# Reading a minibinder's interface with a HEAT repeat protein

The target is a HEAT repeat domain-containing protein from Actinokineospora, or possibly one domain of it. Its binding site is mostly helical, with both hydrophobic and charged side chains. Facing it is a 91-residue minibinder.

Target sequence: MDDKSRAELLGIVRRGEVVSATDALLCIVLNEPDNRWVEQVVLECLEAGKTEAVRQLAVTCVGHIVRLHGELVDSRLRRKLDEYAKDPTYAGLVEAARDDIEVYERRGPF

Starting binder: PSEEQIKEYILRDIKHVDKFVEEEAKEYAGLWEEVREEVLKLLEEGKTKEAVEYLDKIVSELTEKQIQFRMKLKYLLEWFKELEKYEKEQQ

Here is the predicted structure of the unmutated complex.
Amino acid sequence: MDDKSRAELLGIVRRGEVVSATDALLCIVLNEPDNRWVEQVVLECLEAGKTEAVRQLAVTCVGHIVRLHGELVDSRLRRKLDEYAKDPTYAGLVEAARDDIEVYERRGPF
Amino acid sequence: PSEEQIKEYILRDIKHVDKFVEEEAKEYAGLWEEVREEVLKLLEEGKTKEAVEYLDKIVSELTEKQIQFRMKLKYLLEWFKELEKYEKEQQ
């Protein structure tokens, strides 16, 4: 994505209107190739997302980052998953994300 | 991702919705049964464009009150859109 599109989508995510913010976060995760930037956006949502829906989507997105990129660069994402696992509202979503990580995380160049 | 990986993502996300409806959201059981059957049929028949159109309509009818279900169907929709790109490239 170009810089204008990234800034626009991030602004929508940060405003936190439930439908538009979740659609924007999903768009970022599925379409932005810079996985380090995507991880920072998802981490911000996990730490400071304004609504339960945005935080729930952010948990799911951790698994999808691994489906798409084969890794998690920022260790804080796994730590946030562990924290969310303790909350029943998120436990099923964390389980799904952990399953994606287990299946799709690369073990090396092969 | 490859075409086969995207199909795998679709099937995995269908299983995630199955679990969500069964454990947390039985009010969606009727709608999900209908959507699930149609999506799997269209996937098996290779009718990806039709699946995109079908899911787009269903998602457009869901509101903030159904946001968790909407997000799960939105993921399926976006994976079918990615799958559609591969079919167009082969034509």

The binder's helix 1 lies near target R67, D99, D100 and Y104, while helix 4 runs past target V18, L26, L30 and H64. Nothing here is measured in a lab: both structures and outcomes are computed. At each step, a script edits the best binder so far, called the baseline. Residues belong to the binder unless identified as the target's.

## Helix 4 and its neighbours

Do E64Q and K74G make this a better binder? No, a far worse one is predicted. Loop residue E64 originally rests on target V18 near target E17, and K74 in helix 4 lies against target L26. The variant cannot be placed reliably. Glycine may destabilize the helix, though either edit could be responsible. The starting design stays.

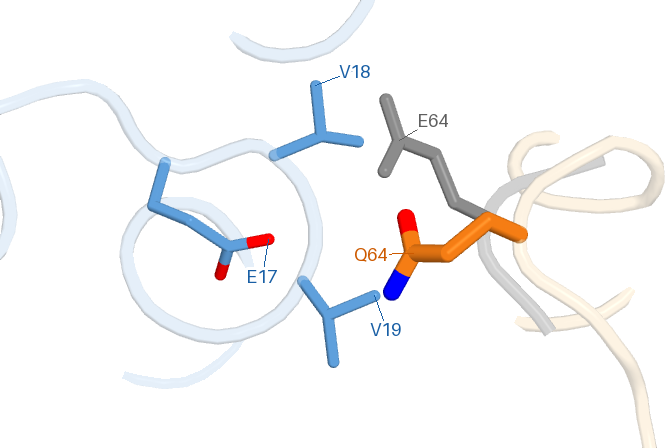
E64Q laid onto the earlier pose, with the old side chain gray, the new one orange, and target E17, V18 and V19 blue. Dashes in these pictures mark polar contacts in a single prediction; the text goes by what most predictions agree on, which may be fewer bonds.

What consequence do Y9Q, D13Q, R70I and E78V have for binding? Predicted binding becomes much weaker, so they are dropped. In the baseline, Y9 and D13 hold target R67, R70 pairs with target D23, and E78 covers target L26 and L30. No dependable complex emerges, plausibly because both helices lose a salt bridge.

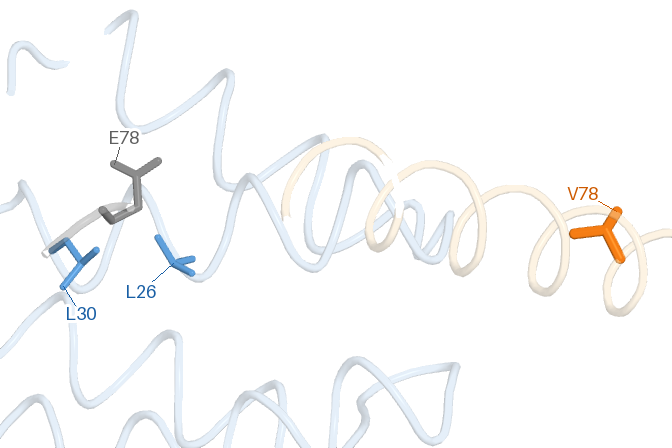
E78V laid onto the earlier pose, beside target L26 and L30.

Will P1Y, R12K, E78L and E82A let the binder engage more strongly? No, far less strongly in the prediction, and none is kept. Y1 still meets target L68, K12 still pairs with target D99 and D100, and L78 keeps its leucine partners. Position 12 loses target Y104 and position 82 a faint touch on target N31, but these small changes hardly explain the drop.

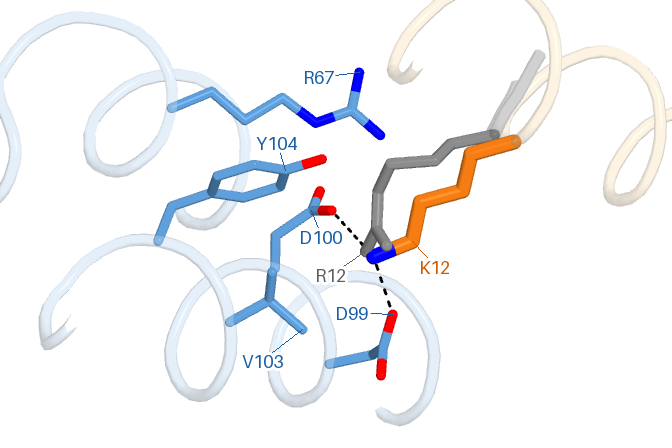
R12K among target R67, D99, D100 and Y104.

## Helix 1 at the target's aspartates

Do H16R and V52I compromise binding? No, they are a predicted improvement, and both enter the baseline. H16 only leans on target A96. R16 also hydrogen-bonds to that residue's backbone and forms salt bridges with target D99 and D100, apparently outweighing repulsion from target R67. Position 52 in helix 3 makes no lasting target contact, though it could contribute through the fold.

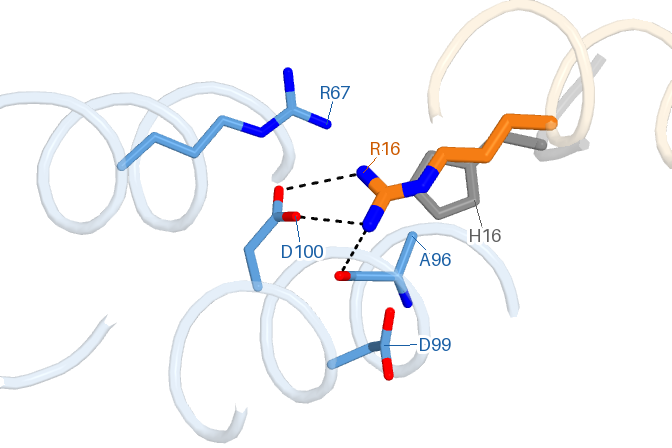
H16R beside target R67, A96, D99 and D100.

## Around target L30 and N31

With Q68R, E78G and E82Q, does the binder become less sticky? No, it is predicted to be stickier, and all three carry forward. Where E82 only grazes the target, Q82 hydrogen-bonds to target N31 and the backbone of target L30. That may offset R68 losing the hydrogen bond to target Q56 and G78 giving up most of its packing.

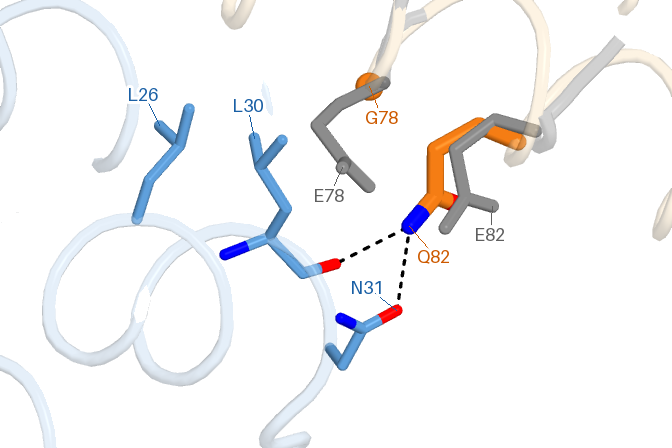
E78G and E82Q with target L26, L30 and N31.

What is the impact of V21I and K85R on binding? Negligible, by the prediction, so the baseline stands. Position 21 stays off the interface. R85 turns a glancing contact with target N31 into a hydrogen bond, perhaps worth little where water competes for it.

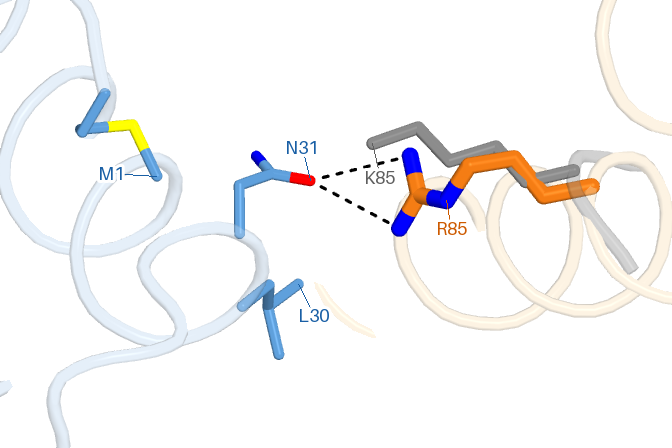
K85R near target M1, L30 and N31.

## The leucine patch and the charged patch

Do R12M, K74H, Y75T and G78D make a better binder? No, it is predicted to be about the same, and they are set aside. M12 keeps target Y104 but loses its salt bridges, and T75 surrenders most of tyrosine's packing. Possibly in compensation, H74 nestles against target D23 and L26, and D78 against target L30.

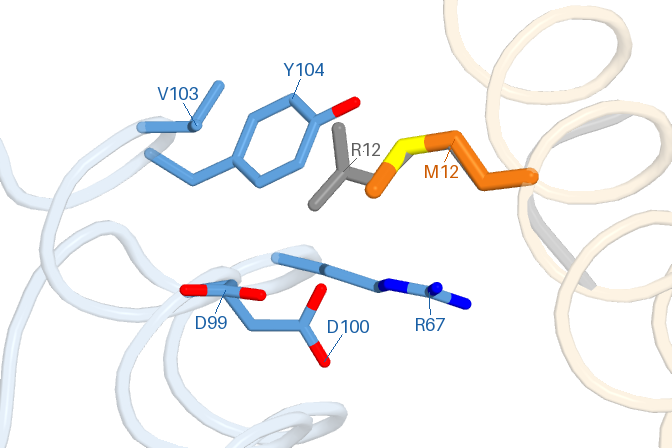
R12M among target R67, D99, D100 and Y104.

What do R16P, E64D, R68K and Y75F do to binding? Modelled binding becomes weaker, so the baseline holds. P16 loses all of arginine's contacts and may distort helix 1, while D64 scarcely reaches target V18. These losses seem to outweigh F75's preserved packing and K68's new salt bridge with target E52.

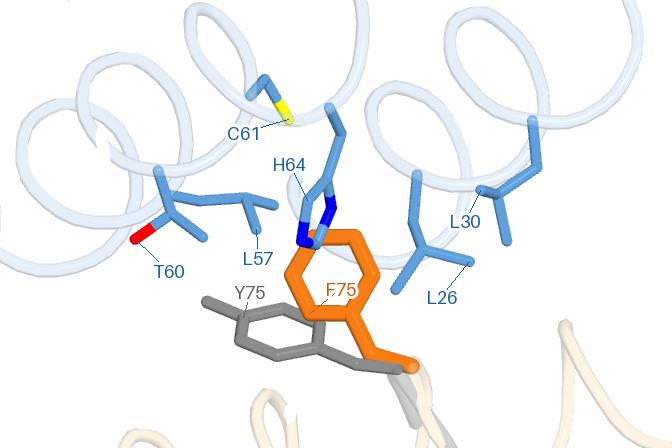
Y75F facing target L26, L30, L57, T60 and H64.

Will V21I, Y75I, G78E and Q82V let the binder engage more strongly? Yes, more strongly in the prediction, making this the new baseline. I75 retains target L26, L57 and H64, E78 returns to target L26, and V82 trades hydrogen bonds for packing against target L30. I21 remains off the interface. Replacing glycine may also steady helix 4, but no edit can be credited alone.

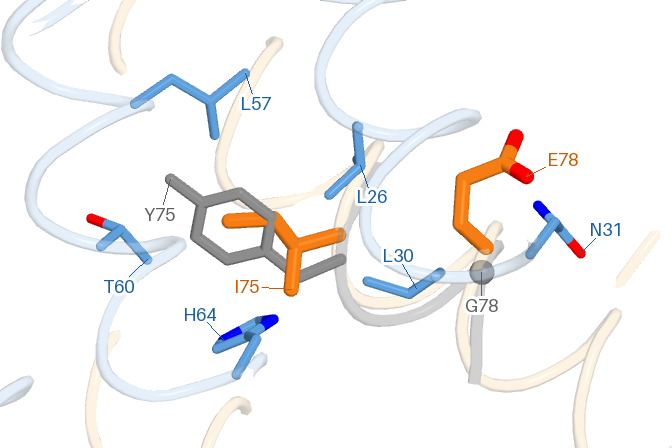
Y75I and G78E with target L26, L30, L57 and H64.

Do E8Q, Y9F, R16M and I75L compromise binding? No, the variant is computed to match the baseline, which stays. Q8 leaves target Y104, M16 loses arginine's salt bridges, and L75 shifts toward target L30. F9 loses a hydrogen bond but still lies against target R67 and Y104, suggesting that tyrosine's hydroxyl is dispensable.

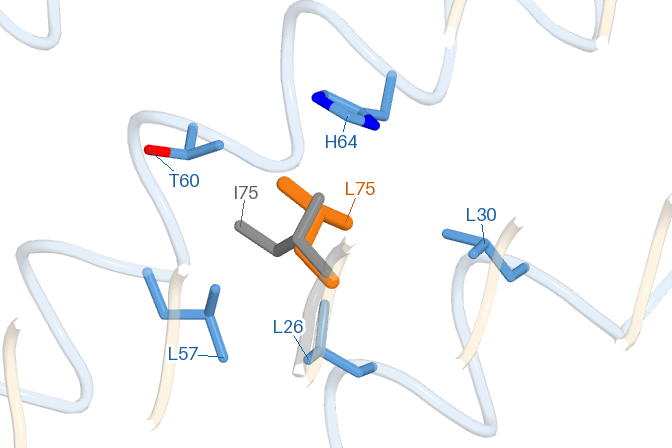
I75L facing target L26, L30, L57 and H64.

## Around target R67

With D13Y, K19R and R68N, does the binder become less sticky? Yes, it is predicted to be much less sticky, and the edits are discarded. Y13 loses the salt bridge to target R67, and R19 the one to target E95. Position 68 skims target Q56 either way. E8 also leaves target Y104, suggesting that helix 1 loosens.

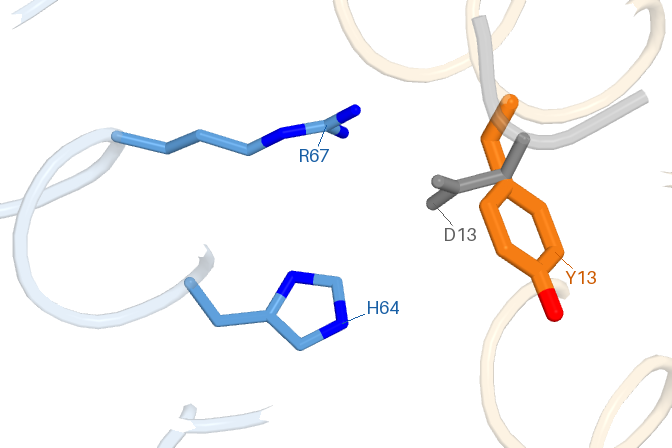
D13Y beside target H64 and R67.

How do R12M, R16K and W79I affect binding? Negatively, according to the prediction, so none is kept. W79 spans target L30, H64, R67 and L68, which the smaller isoleucine cannot cover. M12 and K16 together keep a salt bridge only to target D100. Since R12M is tolerated in an earlier step, losing tryptophan is a likely contributor.

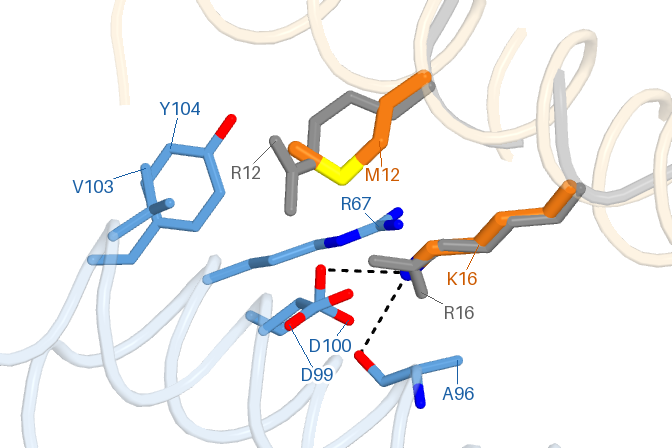
R16K and R12M with target R67, A96, D99, D100 and Y104.

Do Y9Q, D13Q, W79L and V82E make a better binder? No, a far worse one is predicted, leaving the baseline in place. Y9, D13 and W79 all contact target R67, while V82 sits on target L30. The variant finds no reliable placement, perhaps because so much of that arginine's surroundings changes at once.

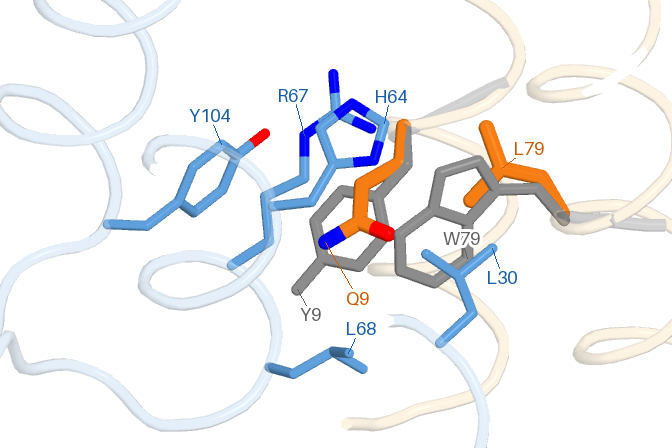
Y9Q and W79L laid onto the earlier pose, with target L30, H64, R67, L68 and Y104.

## Along both helices to the rim

What consequence do R16L, I67L and R68I have? Essentially none: predicted binding is unchanged, as is the baseline. L16 keeps only its packing against target A96. L67 meets target V18, V19 and A53 just as isoleucine does, and I68 gains target A53, which may balance the lost salt bridges.

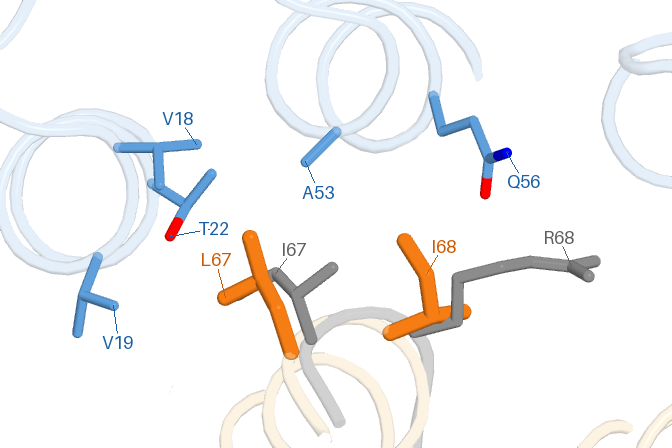
I67L and R68I beside target V18, V19, A53 and Q56.

Will V82Q and K85Q let the binder engage more strongly? No, about as strongly in the prediction, so neither carries forward. Q82 swaps valine's packing for hydrogen bonds to target L30 and N31, while Q85 loses lysine's bond to target N31. It looks like an even trade.

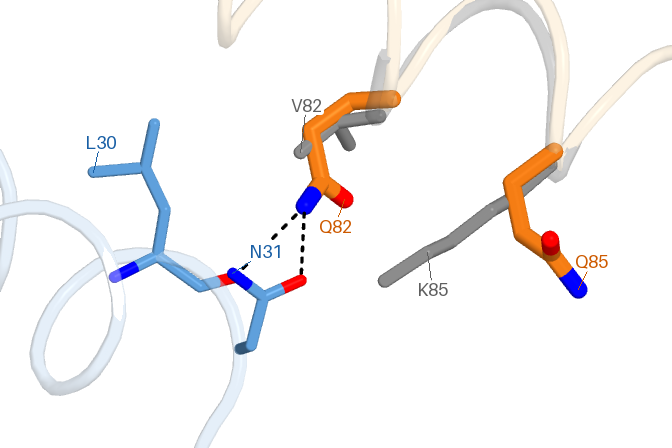
V82Q and K85Q near target L30 and N31.

Do Y9E, E64Q, I67L and E78S compromise binding? Yes, predicted binding suffers badly, and they are dropped. The original residues contact target R67, Y104, V18 and L26, among others, but the new contacts are too uncertain to read. Losing Y9's ring is one plausible cause, although E64Q also appears in an earlier steep decline.

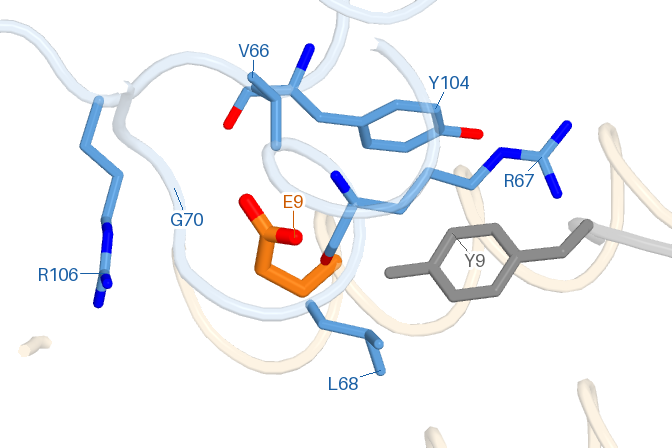
Y9E laid onto the earlier pose, near target R67, L68 and Y104.

With K47A and K74M, does the binder become less sticky? No, it is modelled as about equally sticky, and the baseline stays. Loop position 47 has no persistent target contact. M74 only brushes target D23 and L26, so lysine's packing and salt bridge there appear optional.

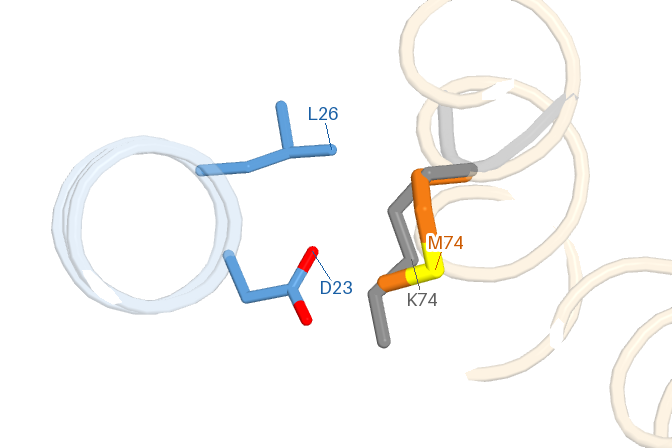
K74M beside target D23 and L26.

What is the impact of Y9L, D13K, M71I and W79V? Strongly negative in the prediction, so all are rejected. Positions 9, 13 and 79 let go of the target, I71 loses methionine's close fit against target T22 and A53, and the binder shifts. Repulsion between K13 and target R67 may compound the loss of aromatic packing.

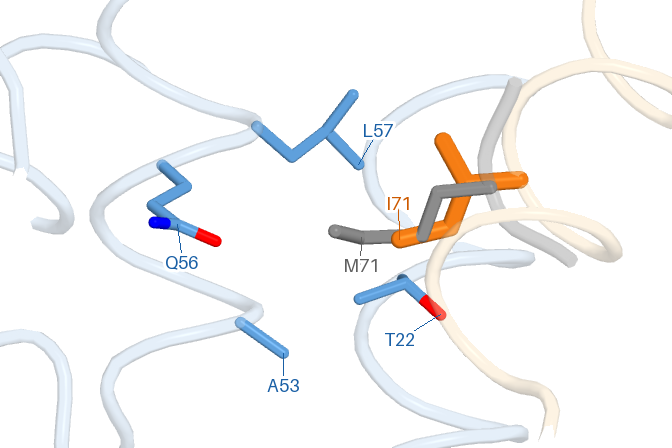
M71I with target T22, A53, Q56 and L57.

Do E8Q and K85Y make a better binder? No, it is predicted to be no different, and neither is adopted. E8's hydrogen bond to target Y104 and K85's to target N31 both disappear without replacement, suggesting that these rim contacts contribute little.

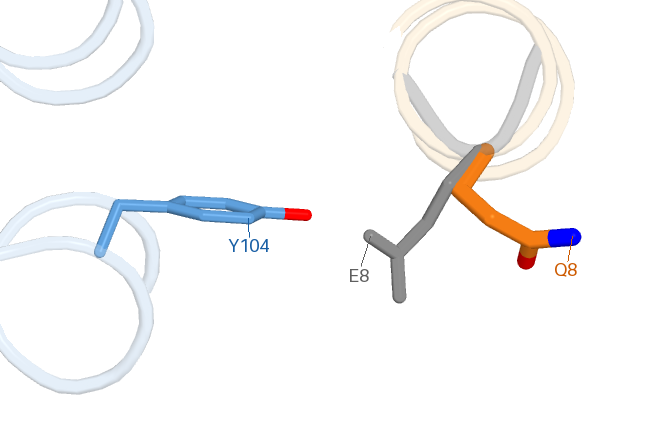
E8Q near target Y104.

## The whole interface

The best design comes from the ninth step and is predicted to bind far better than the start. Its net edits are H16R, V21I, V52I, Q68R, Y75I and E82V, with position 78 back at glutamate.

Final binder: PSEEQIKEYILRDIKRVDKFIEEEAKEYAGLWEEVREEVLKLLEEGKTKEAIEYLDKIVSELTEKQIRFRMKLKILLEWFKVLEKYEKEQQ

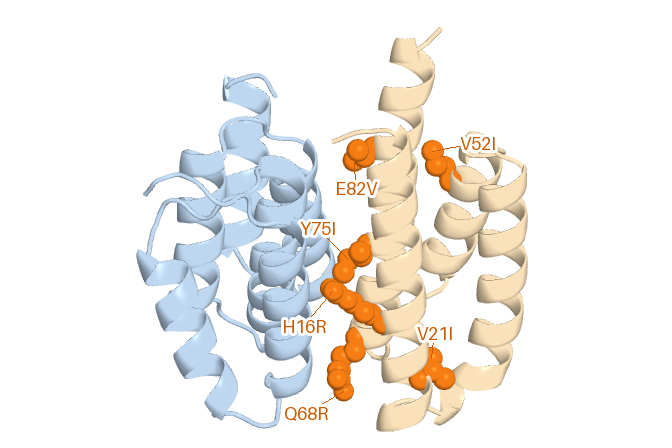
The final complex, with the target pale blue, the binder pale orange, and side chains that differ from the start as orange spheres.

What does this target want? Every step combines edits, so individual preferences are inferences. Most consistently, the predictions favor surrounding target R67 with an aromatic ring at binder position 9, aspartate at 13 and tryptophan at 79. Arginines at 12 and 16 suit target D99 and D100, although each can give way to a hydrophobic residue in some combinations.

Along helix 4, the predictions favor hydrophobic side chains at 67, 71 and 75, with considerable latitude at 75, and accept valine or glutamine at 82. E64, R70 and M71 are safest retained, since they change only in steps that fare worse. The polar contacts at 8, 74 and 85 look negotiable. The predictions argue against removing the acid at 13, losing the rings at 9 or 79 and, more tentatively, placing proline at 16 or glycine at 74.